# Side-chain recognition between a minibinder and a Knr4/Smi1-like protein

The target is a Knr4/Smi1-like domain-containing protein from Gammaproteobacteria.

Target sequence: MYCFPPSGLPEISGEHSLPEDLKEFYRECGGIKFFVGTDYAMEIVSPDNLVSSNPVILPEGWEEYIPENDISNDWYIIAEAGSEQRISIGLGENRIGKCYDSFWDIHASPGECPVLALSFSELLENIFNCKGGYWFWLADDFSNLDDAYD

Starting binder sequence: MSLEDMLYLIVQVRYRENGKLRGATHFVPYDPDAGVTTEDILDRVRRYFAENGIELLSIAPWKPRKNLR

A model of the two together, with the target as the first chain:
Amino acid sequence: MYCFPPSGLPEISGEHSLPEDLKEFYRECGGIKFFVGTDYAMEIVSPDNLVSSNPVILPEGWEEYIPENDISNDWYIIAEAGSEQRISIGLGENRIGKCYDSFWDIHASPGECPVLALSFSELLENIFNCKGGYWFWLADDFSNLDDAYD
Amino acid sequence: MSLEDMLYLIVQVRYRENGKLRGATHFVPYDPDAGVTTEDILDRVRRYFAENGIELLSIAPWKPRKNLR
Repeated sequence: MYCFPPSGLPEISGEHSLPEDLKEFYRECGGIKFFVGTDYAMEIVSPDNLVSSNPVILPEGWEEYIPENDISNDWYIIAEAGSEQRISIGLGENRIGKCYDSFWDIHASPGECPVLALSFSELLENIFNCKGGYWFWLADDFSNLDDAYD
Repeated sequence: MSLEDMLYLIVQVRYRENGKLRGATHFVPYDPDAGVTTEDILDRVRRYFAENGIELLSIAPWKPRKNLR
């Protein structure tokens, strides 16, 4: 595990909020790299890379696919791993702090997009507990909390 | 035949089934020598939903990707 020096809080849309556990994290740490040198290496993004998920993940012309009021418009990238695996965190007032599996082929797909954690702190705990042996959300014994759109 | 020999368009859809919002990613194969356009493939997907009585809400093409998990 490698923790980067603090670099302040991320800048996000005025319509969105950082939950307190995420603010406390970024005050002390500018991101984390986990399990470096393994197939399951992953990273909590630096504040500068906490950006809206949809422009990063979706193809050009996504406006037809993702309407303006979709819940995924509140999602920001919180973690990245190999094979373009990403995890989103919701920063809107509804569902604030929930983390989602934002792998490209299921990102923002209702009925196919699981909630992975109910808060940033829970996301971190889940990552620590897998001890670099696997991605916790793909483990046979992981119980999905709900679909993102429920 | 290996996946790298297939040409396909990745198509993401949202639809309504039994009153519920649903999404899916489809891998739609095509013959590269047949002069098939992206719009032809999207129309094929639209016809599939129409023929099965499923309300298609949105559709978007995506460029081919090789990184699967």

All structures and binding effects here are computed rather than measured, so experiments might show something different.

## The strands and the C-terminal loop

After R22->E + G23->S + A50->E + P64->V, the binder shows a large predicted loss in affinity relative to the template, meaning the best design so far, here the starting sequence. Binder G23 forms a backbone hydrogen bond with target P110, which binder R22 only grazes; the other two positions make no steady contact. The mutant cannot be placed reliably on the target. Position 23 is a plausible cause, but is not isolated.

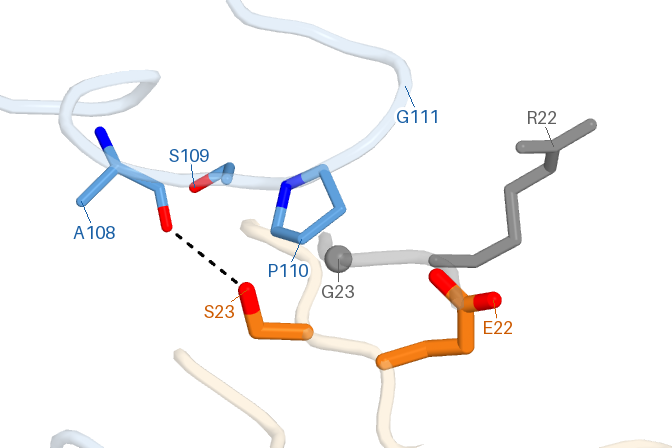
G23->S and R22->E beside target S109 and P110, with old side chains gray, new ones orange and target residues blue. Only one of the repeated predictions is pictured each time, with dashes for its possible hydrogen bonds; some don't hold up in repeat predictions, and the text doesn't count them.

If R14->W + N67->G is made, predicted binding is far poorer. Binder R14 forms a salt bridge with target D70 and hydrogen bonds to target Y149 and the A108 backbone, while binder N67 merely brushes target F103. No dependable complex emerges, perhaps because tryptophan cannot reproduce arginine's charged network.

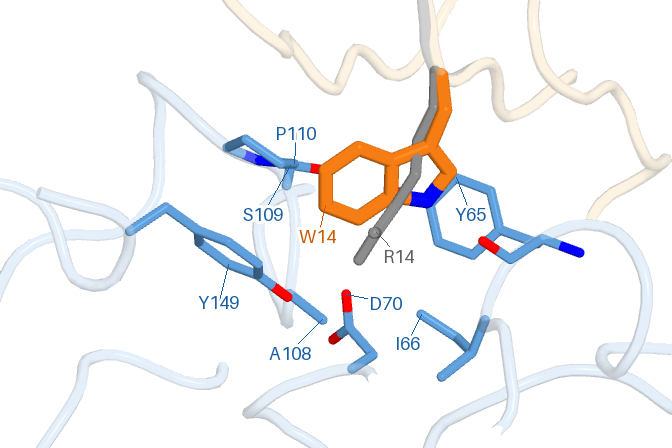
R14->W overlaid on the template's pose, near target Y65, D70, A108 and Y149.

The computed effect of W62->Y + N67->E, judged against the template, is a large reduction in binding. Binder W62 rests against target L58, P59 and W104. A smaller, more polar ring may cover this hydrophobic patch less well, although the mutant's placement is uncertain and the glutamate may contribute.

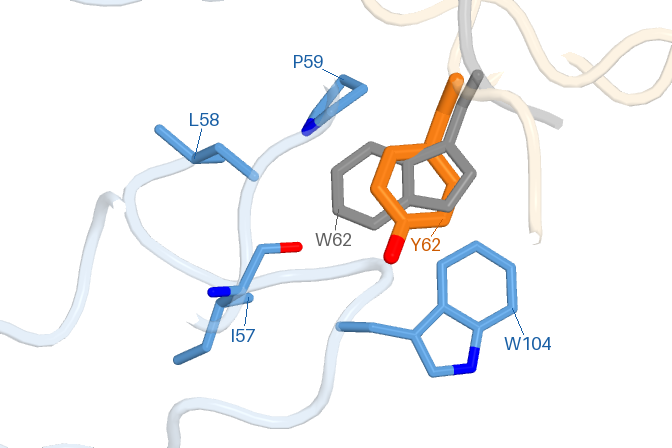
W62->Y overlaid on the template's pose, near target L58, P59 and W104.

L21->I + S58->Y produces much looser modelled binding than the template. Binder L21 lies against target P110, and binder S58 contacts target Y65 and hydrogen-bonds to its backbone. The mutant has no convincing fit; either tyrosine's bulk or isoleucine's different branching could be responsible.

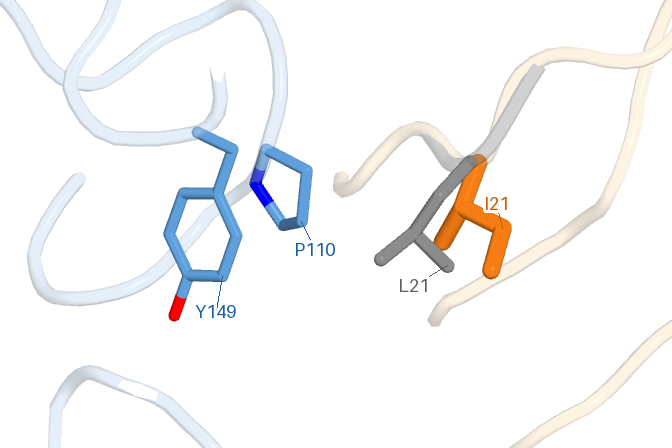
L21->I overlaid on the template's pose, beside target P110 and Y149.

For G23->L + R69->A, the predicted binding outlook is strongly negative. Leucine adds bulk where the binder's backbone meets target P110, and alanine cannot keep the arginine's salt bridge to target D101 or hydrogen bond to target Q85. Either could explain why no reliable complex is found.

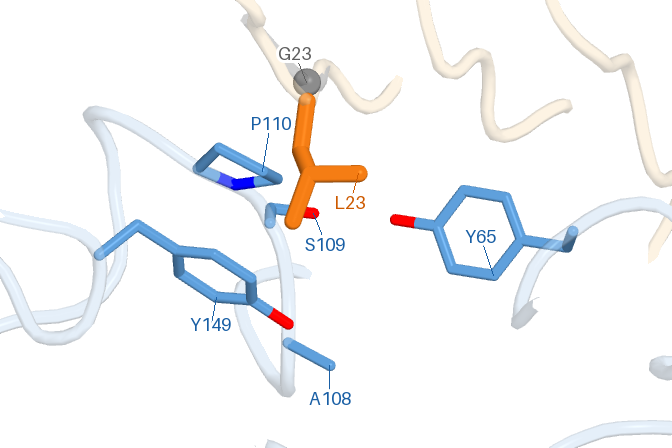
G23->L overlaid on the template's pose, near target Y65, S109 and P110.

After P61->H, the binder shows a predicted gain in affinity, and this mutant becomes the template. Proline and histidine alike only skim target P59 from the binder's third strand, so the contacts do not explain the gain.

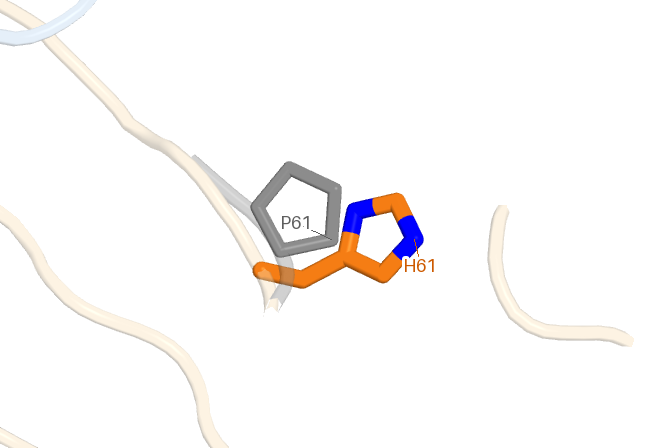
P61->H, with no target residue close enough to be drawn.

## Along the target loop from W104 to E112

If I10->V + Q12->R + A24->I + F27->H is made, binding is expected to be better, and all four changes are carried forward. Binder R12 keeps glutamine's hydrogen bond to the target W104 backbone and adds others to target Y65 and the H107 backbone. Binder H27 still lies against target W104 but also hydrogen-bonds to target D105.

Binder V10 preserves the contact with target W104, while binder positions 24 and 58 lose hydrogen bonds to target S109 and Y65, respectively. The new polar contacts plausibly outweigh these losses, but no single change can take the credit.

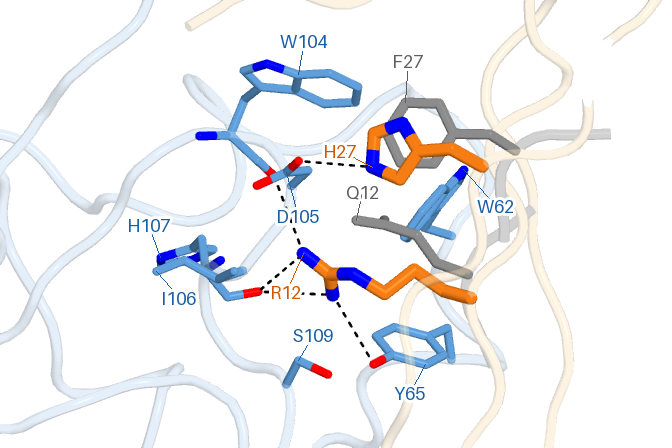
Q12->R and F27->H among target Y65, W104, D105 and H107.

The modelled effect of G23->S alone is a large reduction in binding. Serine keeps the backbone bond to target P110 and even adds a hydrogen bond to target Y65. However, binder R12 switches its hydrogen bond from target Y65 to S109, and binder T25 loses its backbone bond to target E112. Even a small side chain here seems to disturb its neighbours.

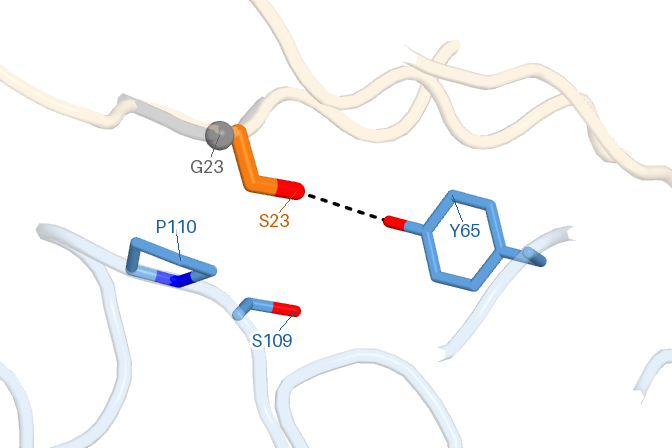
G23->S beside target Y65, S109 and P110.

R12->I + S58->T + L68->I + R69->K produces much looser predicted binding, with no trustworthy placement. Isoleucine cannot supply the side-chain hydrogen bonds that binder R12 makes to the target loop. That is a likely cost, though the other changes also alter residues facing target Y65, D101 and F103.

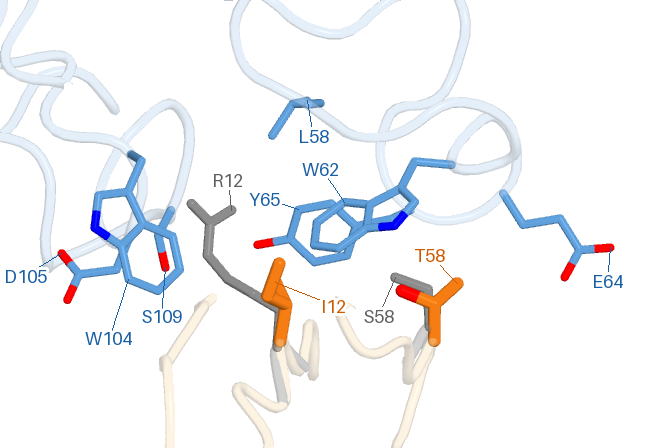
R12->I and S58->T overlaid on the template's pose, near target E64, Y65 and W104.

For G23->F + T25->K, the computed binding outlook is strongly negative. Binder F23 lies against target S109, P110 and E112 but loses the backbone bond to P110. Binder K25 gains a salt bridge with target D105 while giving up threonine's hydrogen bonds to target E112. The added packing and charge pairing apparently cannot replace the strand's close fit.

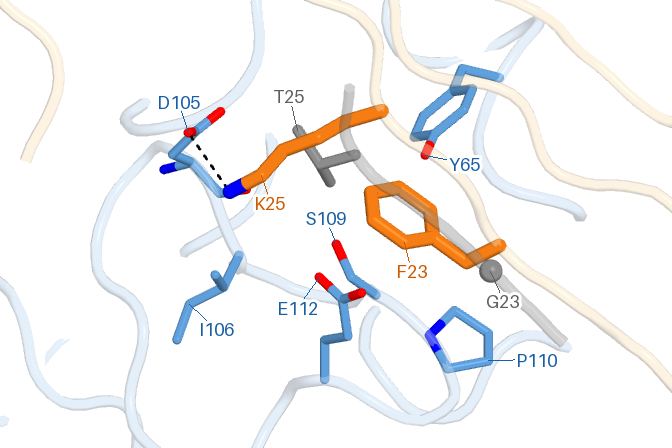
G23->F and T25->K near target D105, S109, P110 and E112.

After I24->V, the binder shows approximate parity in predicted affinity with the template, which keeps I24. Both side chains only brush target S109 and E112, so one methyl group probably matters little here.

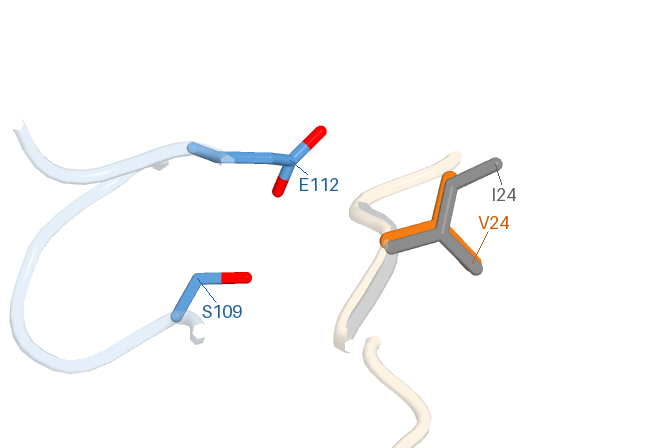
I24->V beside target S109 and E112.

If G23->D is made, binding is expected to be far poorer, and the mutant finds no dependable position. Aspartate brings both volume and charge to the backbone contact with target P110. Together with the serine result, this suggests that glycine suits the site because it has no side chain.

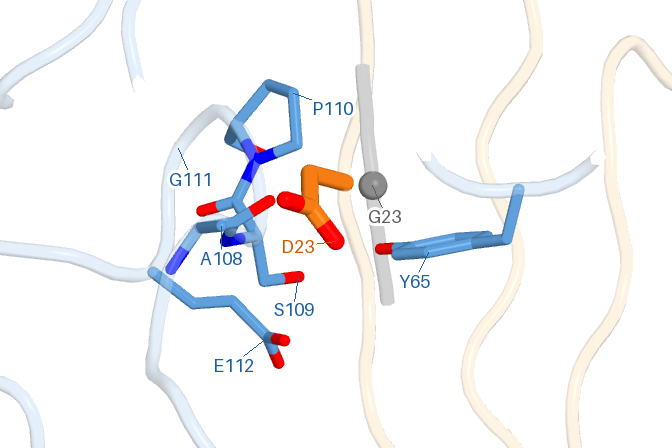
G23->D overlaid on the template's pose, near target Y65, P110 and E112.

## Around target E84 and W104

The predicted effect of V10->T + R65->A is a large reduction in binding. Both original binder residues touch target W104, and binder R65 also forms a salt bridge with target E84. Neither replacement holds a steady contact. The binder shifts, and its R12 loses hydrogen bonds to target Y65 and W104, suggesting that this patch helps align the rest of the interface.

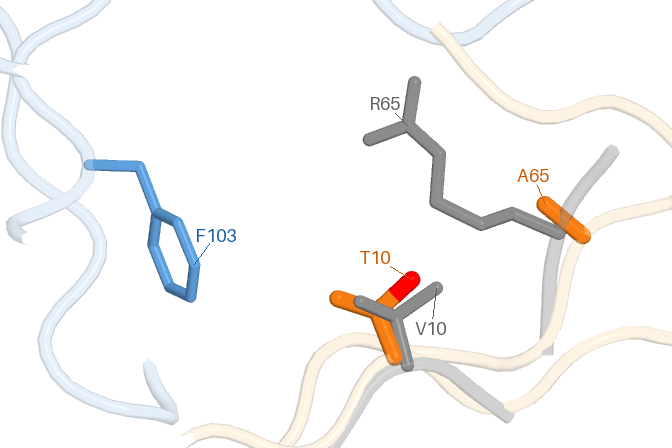
V10->T and R65->A with target F103, the old binder overlaid on the new pose.

V10->M + H61->I + W62->Y + R65->L produces much looser computed binding, without a credible complex. Binder positions 10, 62 and 65 all surround target W104, and leucine cannot pair with the charge of target E84. Poorer packing and the missing salt bridge may both count.

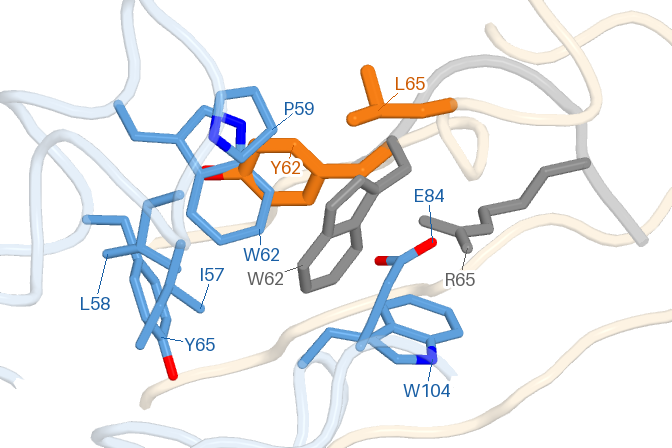
W62->Y and R65->L overlaid on the template's pose, near target P59, E84 and W104.

For R65->E alone, the predicted binding outlook is strongly negative, and the mutant's placement is unresolved. The change puts a negative charge where the binder's arginine pairs with target E84 and leans on target W104. Repulsion is plausible, though the alanine and leucine mutants hint that simply losing arginine may be costly.

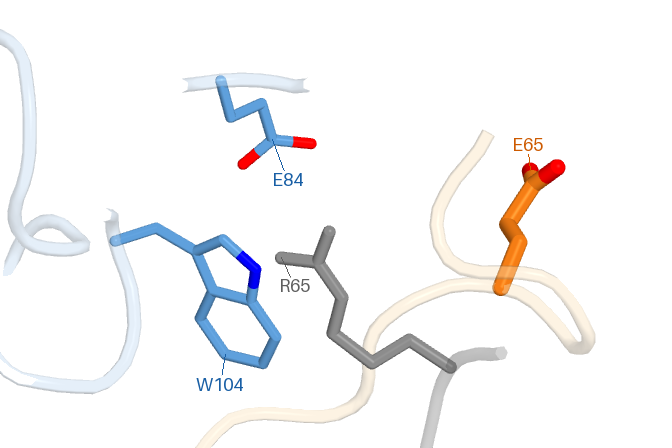
R65->E overlaid on the template's pose, beside target E84 and W104.

## The first strand and target Y65

After R12->L + R14->H + H27->A + A60->N, the binder shows a large predicted loss in affinity and cannot be positioned with confidence. The changes remove side chains that bond to target D70, D105 and the loop backbone. They also put a larger, polar group where binder A60 meets target W62 and Y65. These possible costs cannot be separated.

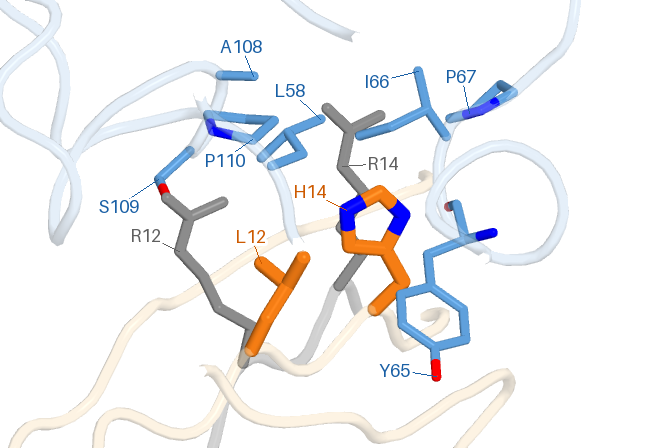
R12->L and R14->H near target L58, Y65, A108 and P110.

If R14->M is made, binding is expected to be poorer. Methionine keeps the packing against target Y65 and P110 and adds P67, but forfeits the salt bridge to target D70 and the hydrogen bonds to A108 and Y149. A flexible nonpolar chain thus appears to do only part of arginine's job.

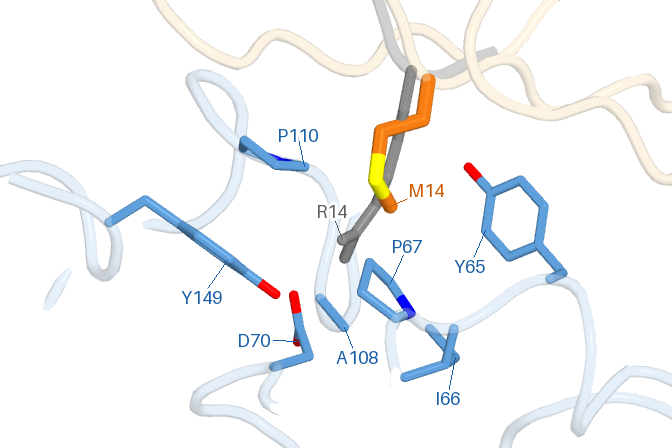
R14->M among target Y65, P67, D70, P110 and Y149.

The modelled effect of R12->K + L68->P is an improvement in binding, and both changes enter the template. Binder K12 lies along target L58 and Y65 and hydrogen-bonds to the backbone of target D105 and H107. Binder P68 settles against target W104, which leucine only grazes. Binder S58 regains its bond to the target Y65 backbone, while binder T25 loses its bonds to target E112. Either change, or both, could supply the gain.

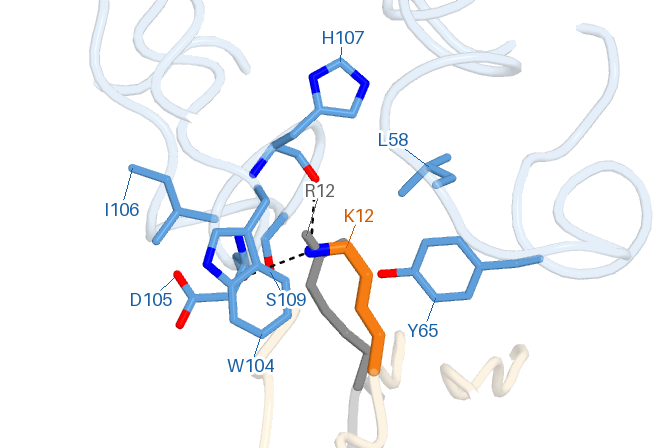
R12->K among target L58, Y65, D105 and H107.

K12->T produces much looser predicted binding than this template, and no reliable complex. Threonine is probably too short to reach the backbone of target D105 and H107. That reading fits the other residues seen here: glutamine, arginine and lysine all reach the loop with a hydrogen-bond donor, which isoleucine and leucine side chains lack.

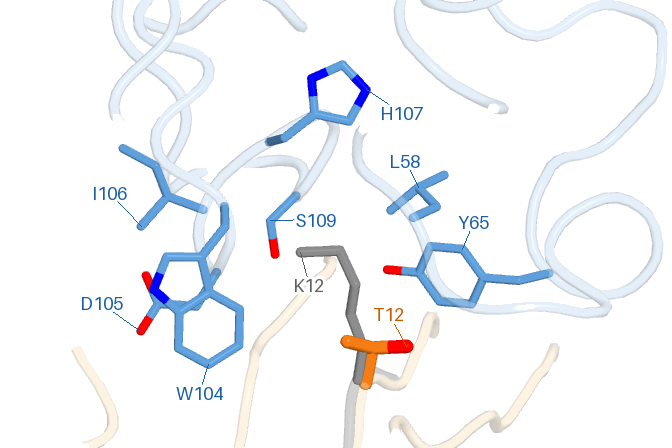
K12->T overlaid on the template's pose, near target Y65, D105 and H107.

## The interface as a whole

The best design carries I10->V + Q12->K + A24->I + F27->H + P61->H + L68->P and is predicted to bind far better than the start, with a confidently modelled interface.

Final binder sequence: MSLEDMLYLVVKVRYRENGKLRGITHHVPYDPDAGVTTEDILDRVRRYFAENGIELLSIAHWKPRKNPR

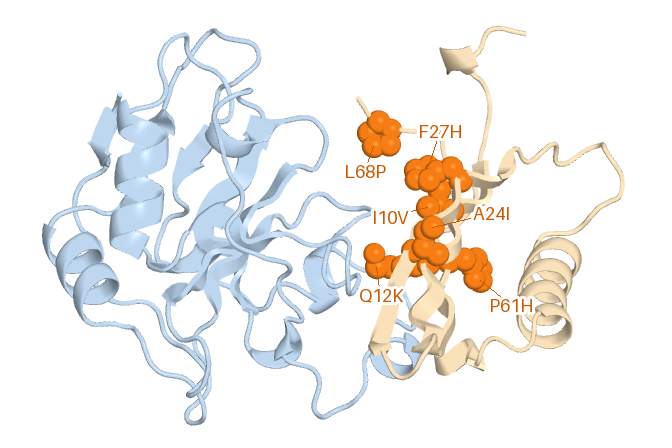
The final complex, with the target pale blue, the binder pale orange and side chains that differ from the start as orange spheres.

The predictions favor long, positively charged side chains on the binder's first strand: lysine or arginine at 12 to reach the target backbone around H107, and arginine at 14 to pair with target D70. On the second strand they favor glycine at 23 against target P110, with binder T25 and H27 offering hydrogen bonds to target D105. Binder position 24 accepts isoleucine or valine.

Around target W104, the favored arrangement combines binder V10, H27, W62 and P68 with R65, which also pairs with target E84. Small residues at binder 58 and 60 sit against target Y65. Apart from R65, these residues are varied only in combination, so their individual importance is less certain.

The predictions argue most clearly against adding a side chain at binder position 23, placing a short one at 12, replacing the arginine at 14 with a nonpolar residue, or reversing the charge at 65.